# Nanobody replacements at an interface with ribonuclease VapC22

The target was ribonuclease VapC22: MQNINNGLVLDTHVLLWSLLQPEELSEQIKHKINLAQENSQLFLSSISLWEIAILNFKKRINIYKPIKDFLNSITNINGLSIKDISPEIAAESISLMDDFHGAPADRIIVATVKCLGATLLTRDQKILNWAKLGHIKSISI

The starting nanobody, numbered sequentially along its chain, was: QLQLVESGGGLVQAGGSMRLSCAASRNSGLILMGWHRQAPGKQRELVAKIVVEVTIYADSVKGRFTISRDNTKNTVYLQMNSLKVEDTAVYYCAAGRGLLSFSYWGQGTQVTVSS

A model of the two together, with the target as the first chain:
């Protein structure tokens, strides 16, 4: 079992699956998310809030309320901390080694994981493969 | 100690409507509330839930059932319309402080739909 003592960062889709399609998550992953939340060690990059807004604007997800109210509700989840883009995180996002090929938001999320020393939950195989080179801890969902 | 108390069950004819209520004895950071049901001889199944104001429904009830929540009364509701005999079950209110895990369960209320 990977060491998650410094917490779990959810990528944007993992958060959305937790809310909208929890059947996409195994019971083992659900348990890890619940445990991290109970210990106040569950994290989301603030860039994920923007990604959710974009997905809603593009009709890739259906939020049946004003998007600002939905995003505020996410930020108020007990046990979930929103990590802003600090100067350290911003700088780290452009210094990723070994041909990181993620979208801009993925760079911010990965940099957040790295600066926190946390573990990333993701299904993105390119990120998982890059992480295995020793750059960050990650768990495939 | 948090308690969940269901009410509103009973006997109804097919095609009819019924509203279930579930009151939580206190608001203790419950971000997940929902309803499960267990028909005779079957496994308990999720019917509907609210998590962070997002509603999710089992396929068998979509378009017929509506879950809602009144945070000022610490109460969750299940409005059941167009009831079918196969909706007959004990309905359980459930809640949790996490996104994905129900930690508190009510005693259940019987819903019986007659043809």
């Amino acid at each position: 079992m990977q060491n998650i003592n410094n917490g779990l960062v959810l990528d944007t889709h993992v958060l959305l699956w937790s809310l909208l399609q929890p059947e996409e998550l195994s019971e083992q992953i659900k348990h890890k998310i619940n445990l991290a939340q109970e210990n106040s060690q569950l994290f989301l990059s603030s860039i994920s809030l923007w990604e959710i807004a974009i997905l809603n604007f593009k009709k890739r997800i259906n939020i049946y309320k004003p998007i600002k109210d939905f995003l505020n509700s996410i930020t108020n989840i007990n046990g979930l901390s929103i990590k802003d883009i600090s100067p350290e995180i911003a700088a780290e996002s452009i210094s990723l080694m070994d041909d990181f090929h993620g979208a801009p938001a993925d760079r911010i999320i990965v940099a957040t994981v790295k600066c926190l020393g946390a573990t990333l939950l993701t299904r993105d195989q390119k990120i998982l493969n890059w992480a295995k080179l020793g750059h960050i801890k990650s768990i495939s969902i | 100690q948090l308690q969940l108390v269901e009410s509103g069950g009973g006997l109804v004819q097919a095609g009819g409507s019924m509203r279930l209520s579930c009151a939580a004895s206190r608001n203790s950071g419950l971000i997940l509330m929902g309803w499960h049901r267990q028909a005779p001889g079957k496994q308990r199944e999720l019917v509907a839930k609210i998590v962070v104001e997002v509603t999710i429904y089992a396929d068998s009830v979509k378009g017929r059932f509506t879950i809602s929540r009144d945070n000022t009364k610490n109460t969750v509701y299940l409005q059941m319309n167009s009831l079918k005999v196969e909706d007959t079950a004990v309905y359980y209110c459930a809640a949790g402080r996490g996104l994905l895990s129900f930690s508190y369960w009510g005693q259940g209320t019987q819903v019986t739909v007659s043809s």

All structures and binding outcomes described here were computed rather than measured.

## Design 1: G98L and L99D

Replacing Gly98 with leucine and Leu99 with aspartate in the binder's CDR3 loop gave a design that ranked lower than the starting nanobody, which remained the baseline. Gly98 had grazed target Gln37, while Leu99 had rested against target Ile77 and made a backbone hydrogen bond to Gln37. The variant could not be placed reliably, so its contacts were unknown and neither replacement could be blamed from this comparison alone.

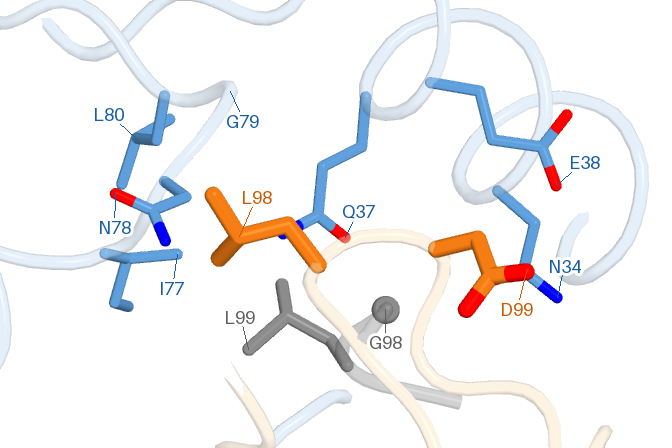
G98L and L99D are laid onto the earlier pose near target Asn34, Gln37, Glu38 and Ile77, with old side chains gray, new ones orange and target residues blue. Dashes in these pictures mark polar contacts in a single prediction; the text follows the consensus of the predictions, so the two can differ.

## Design 2: E53N

Predicted affinity held steady with E53N in CDR2, and the baseline kept Glu53. The glutamate had formed a salt bridge with target Lys65 and a hydrogen bond to target Ser73. Asparagine made a backbone hydrogen bond to Lys65 instead, suggesting either that this compensated or that the original bonds contributed little.

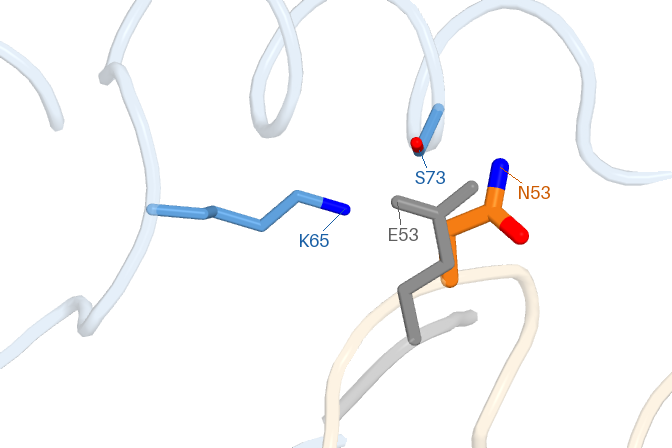
E53N is shown with target Lys65 and Ser73.

## Design 3: L100I

The L100I design ranked level with the baseline and was not adopted. Both isomers lay against target Ser18, Lys30 and Ile33, so this patch appeared to tolerate either branching pattern. Elsewhere, binder Ser101 gained a hydrogen bond to target Asn34, while binder Val52 and Val54 lost contact with target Leu19 and Leu20, respectively.

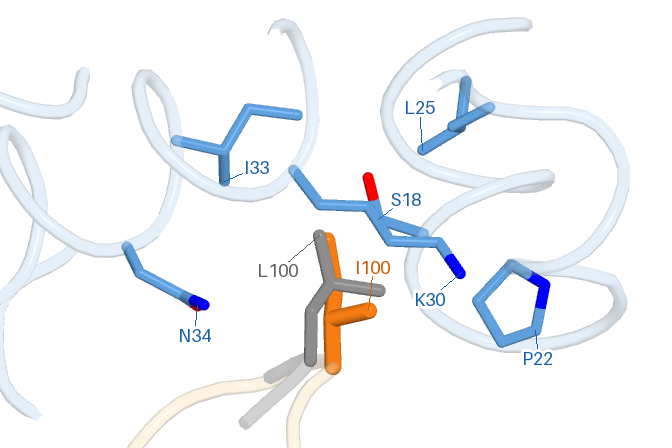
L100I is shown among target residues including Ser18, Lys30 and Ile33.

## Design 4: L99I

L99I left predicted affinity essentially unchanged, and Leu99 stayed. Isoleucine preserved the contact with target Ile77 and the backbone hydrogen bond to Gln37, and also reached target Leu19. Either aliphatic side chain seemed to suit these nonpolar neighbours.

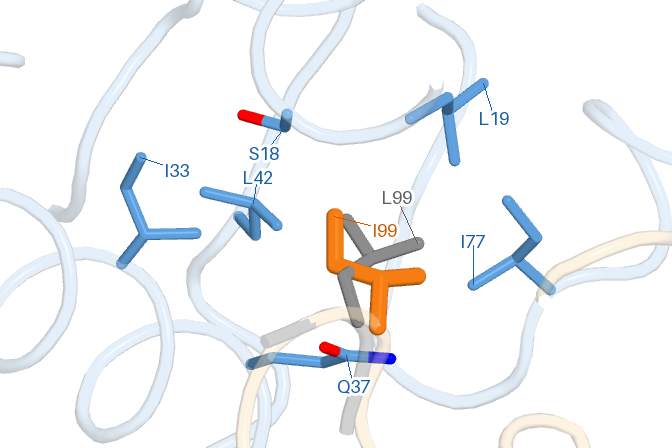
L99I appears beside target Leu19, Gln37 and Ile77.

## Design 5: I56Y

With I56Y, the nanobody was expected to bind about as well as the baseline, which was retained. Binder Ile56 had packed against target Leu20 and Pro22, whereas tyrosine only brushed target Glu23. A new hydrogen bond from binder Ser101 to target Asn34 may have offset the lost packing.

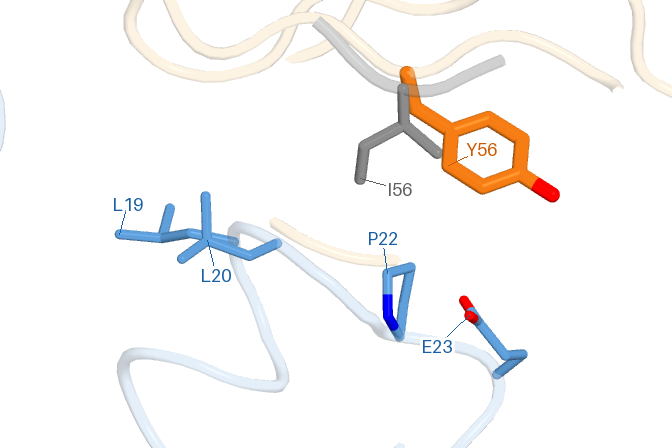
I56Y is drawn with target Leu19, Leu20, Pro22 and Glu23.

## Design 6: E53W and L100Y

Predicted affinity fell when E53W and L100Y were combined, and both were discarded. In the baseline, Glu53 had bonded to target Lys65 and Ser73, and Leu100 had contacted target Ser18, Lys30 and Ile33. The variant yielded no dependable binding geometry. Either large aromatic side chain might have been hard to accommodate, but their effects could not be separated.

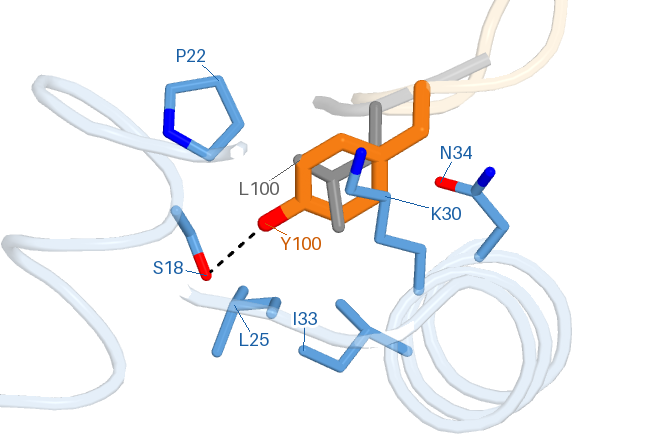
L100Y is shown near target Ser18, Pro22, Leu25, Lys30, Ile33 and Asn34.

## Design 7: G98L

On its own, G98L ranked far higher and became the new baseline. Glycine, which lacks a side chain, had scarcely reached target Gln37, whereas leucine packed against Asn34, Gln37 and Glu38. Although these target residues are polar, their methylene groups offer surface that a leucine can cover, which probably explained the gain. The result also implicated L99D in the outcome of design 1, plausibly because it put a charge beside target Ile77.

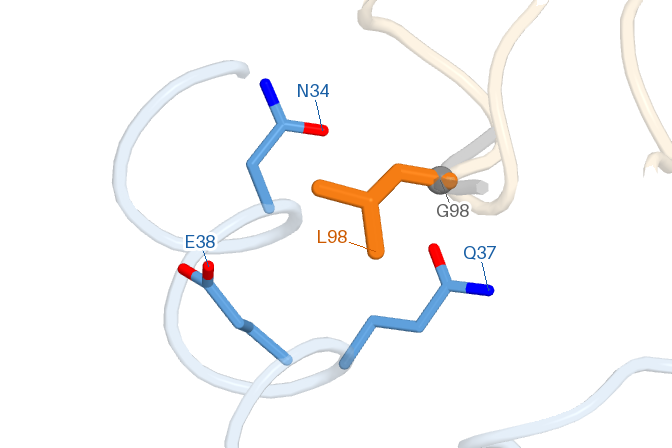
G98L is shown against target Asn34, Gln37 and Glu38.

## Design 8: V52L

V52L made no appreciable difference to the ranking and was not carried forward. Binder Val52 had contacted target Leu19, Ser73, Ile74 and Ile77, and leucine extended this set to Phe70. Binder Leu99 also gained contact with target Leu19, but binder Glu53 lost its hydrogen bond to Ser73. Valine apparently covered this largely hydrophobic patch well enough.

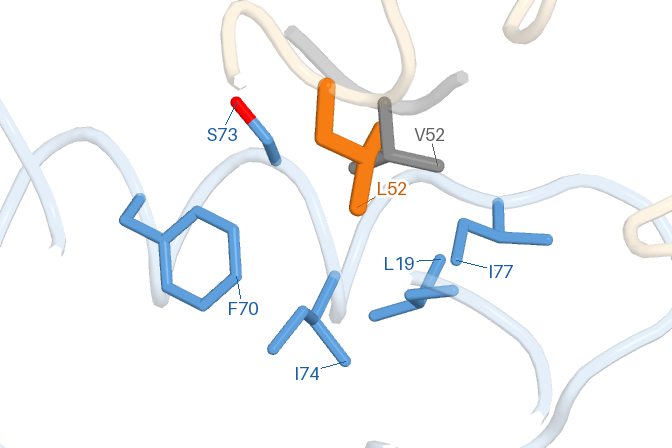
V52L appears among target Leu19, Phe70, Ser73, Ile74 and Ile77.

## Design 9: L98S

The L98S design was expected to be a weaker binder, so the baseline kept Leu98. Leucine's packing against target Asn34, Gln37 and Glu38 dwindled to marginal contact between serine and the first two. Binder Ser101 gained a hydrogen bond to Asn34, but this seemingly could not make up for the smaller, polar side chain.

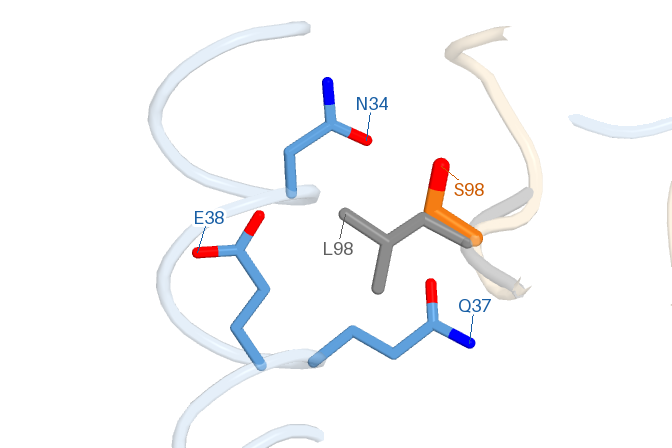
L98S is drawn beside target Asn34, Gln37 and Glu38.

## Design 10: R97E and L100F

Predicted affinity rose with R97E and L100F, and both entered the baseline. Binder Arg97 had only skimmed target Gln37, whereas Glu97 made a backbone hydrogen bond to it. Phe100 retained leucine's contacts with target Ser18, Leu25, Lys30 and Ile33, added Pro22 and Asn34, and formed a backbone hydrogen bond to Asn34. Binder Ile56 meanwhile exchanged contact with target Leu20 for Pro22. The broad phenyl ring may have filled its site more completely, although the gain could be assigned only to the pair.

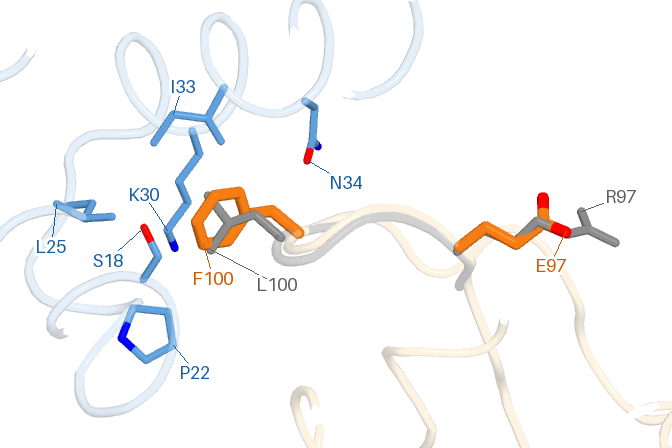
L100F and R97E are shown with target Ser18, Pro22, Leu25, Lys30, Ile33 and Asn34.

## Design 11: L98G

The reversion L98G ranked far lower than the baseline and was rejected. Where leucine had covered target Asn34, Gln37 and Glu38, glycine hardly met Asn34 and Gln37. Binder Phe100 also lost its backbone hydrogen bond to Asn34, suggesting that Leu98 both supplied packing and steadied the loop better than a flexible glycine.

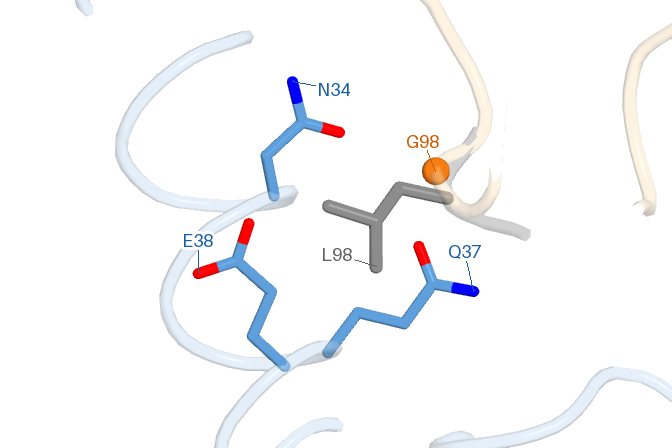
L98G appears next to target Asn34, Gln37 and Glu38.

## Design 12: E53Y

A weaker binder was predicted for E53Y, and Glu53 was retained. Tyrosine exchanged the salt bridge with target Lys65 and the hydrogen bond to Ser73 for packing against Lys65, Asp69, Phe70 and Ser73. Binder Val51 lost contact with target Leu19, so the bulky ring may have disturbed the seating of CDR2 even while touching more of the target.

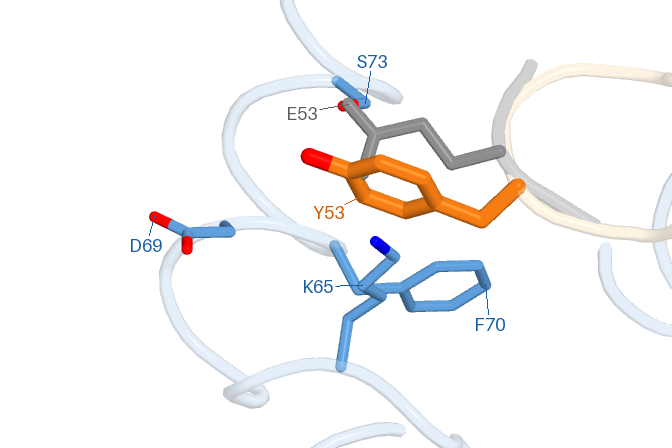
E53Y is shown with target Lys65, Asp69, Phe70 and Ser73.

## Design 13: F100N

Predicted affinity fell sharply with F100N, which was not kept. Phenylalanine had spanned target Ser18, Pro22, Leu25, Lys30, Ile33 and Asn34. Asparagine contacted only Lys30, and the backbone hydrogen bond to Asn34 disappeared. A small polar amide was probably a poor match for the nonpolar surfaces of Pro22, Leu25 and Ile33.

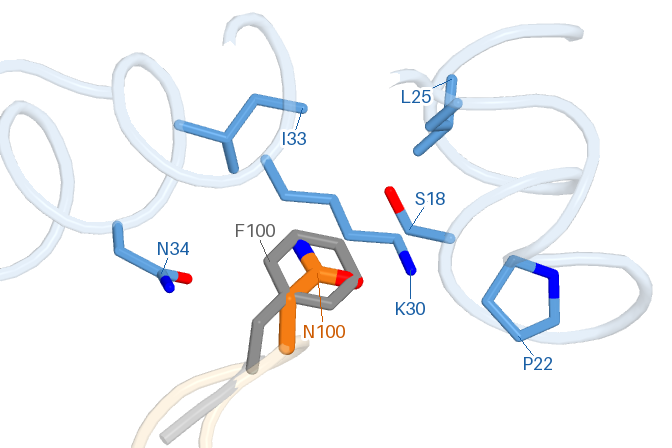
F100N is drawn among target Ser18, Pro22, Leu25, Lys30, Ile33 and Asn34.

## Design 14: I56H

The I56H design ranked higher and became the baseline. Binder Ile56 had by then contacted only target Pro22. Histidine packed against both Leu20 and Pro22 and formed a hydrogen bond to the backbone of target Leu19. Its compact ring apparently combined a packing surface with a well-placed polar nitrogen, a fit that the longer tyrosine had not achieved on the earlier baseline.

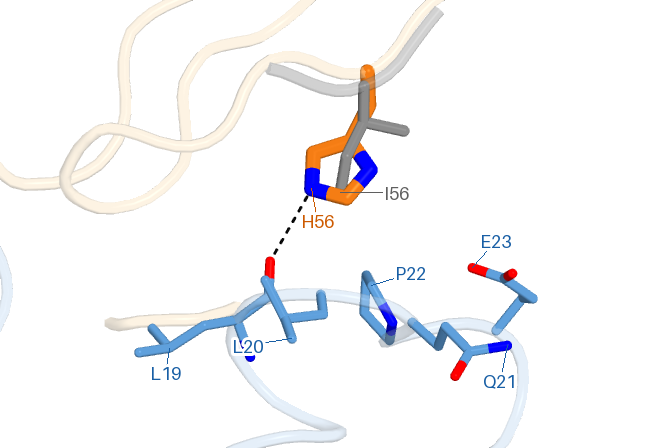
I56H is shown along the target segment from Leu19 to Glu23.

## Design 15: V54K

V54K was expected to give a much weaker binder, and Val54 stayed. Valine and lysine both contacted target Leu20, although binder Val52 lost its contact with target Leu19. These modest changes did not explain the size of the drop. One plausible cause was the cost of drawing a charged group out of water beside a hydrophobic surface.

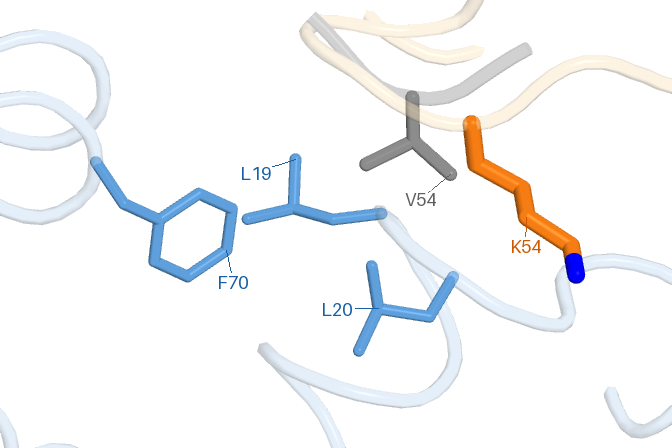
V54K appears with target Leu19, Leu20 and Phe70.

## Design 16: E53G

The ranking scarcely moved with E53G, leaving the baseline as it was. Glutamate had packed against target Lys65 and formed a salt bridge with it, whereas glycine made no persistent contact. As with E53N, the salt bridge seemed dispensable. Binder Val51 also lost contact with target Leu19, so that loss alone was unlikely to explain the E53Y result, leaving bulk as the likelier cause.

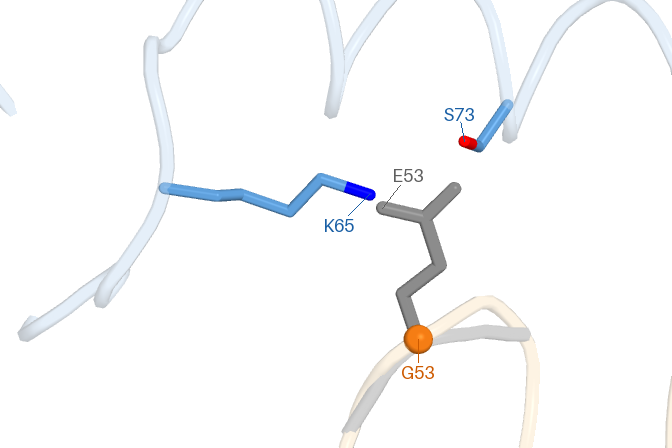
E53G is drawn near target Lys65 and Ser73.

## Design 17: L98S

On the baseline now carrying His56, Glu97 and Phe100, L98S lowered predicted affinity and was set aside. Serine kept contact with target Asn34 but lost leucine's packing against Gln37 and Glu38. Binder Val54 gained contact with target Leu19, and binder Ser101 a hydrogen bond to Asn34, yet these apparently did not compensate.

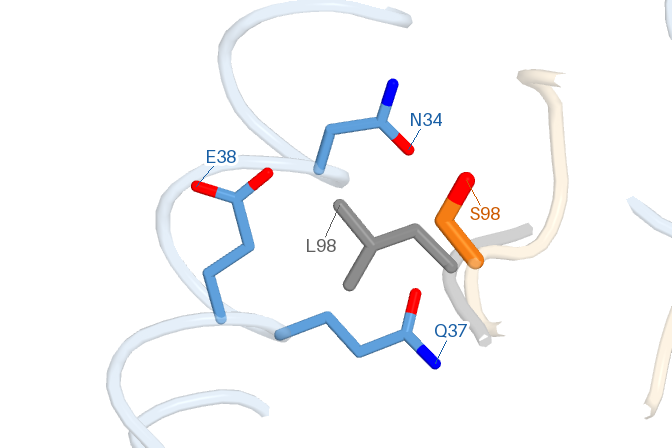
L98S is shown facing target Asn34, Gln37 and Glu38.

## The design combining I56H, R97E, G98L and L100F

Design 14 was the best overall, ranking far higher than the starting nanobody with a confidently predicted interface. Its sequence was: QLQLVESGGGLVQAGGSMRLSCAASRNSGLILMGWHRQAPGKQRELVAKIVVEVTHYADSVKGRFTISRDNTKNTVYLQMNSLKVEDTAVYYCAAGELLFSFSYWGQGTQVTVSS

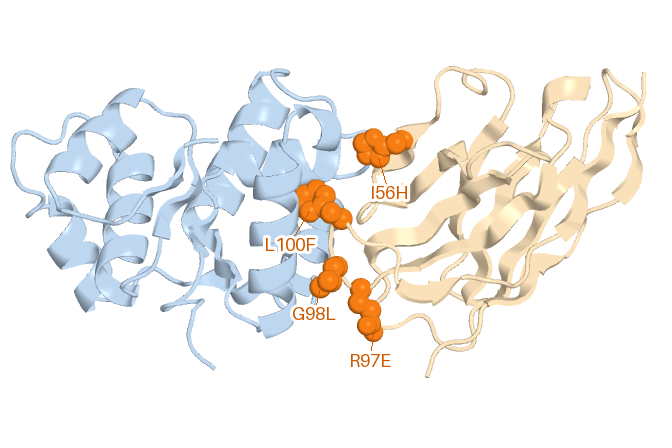
The whole complex is shown with the target pale blue, the binder pale orange and the side chains of I56H, R97E, G98L and L100F as orange spheres.

In the binder's CDR3, the predictions favored substantial hydrophobic side chains: leucine at position 98 against target Asn34, Gln37 and Glu38, and phenylalanine at position 100 in the site lined by target Pro22, Leu25 and Ile33. Position 99 accepted leucine or isoleucine, and backbone hydrogen bonds tied the loop to target Asn34 and Gln37. Binder Glu97 took part in these bonds, but its own contribution was never isolated.

In CDR2, the predictions favored histidine at position 56, reaching the backbone of target Leu19, together with valine at position 54 beside target Leu20 and either valine or leucine at position 52. Position 53 tolerated glutamate, asparagine or glycine. The predictions disfavored glycine or serine at 98, asparagine at 100, lysine at 54, a bulky tyrosine at 53 and, by inference from a paired replacement, aspartate at 99.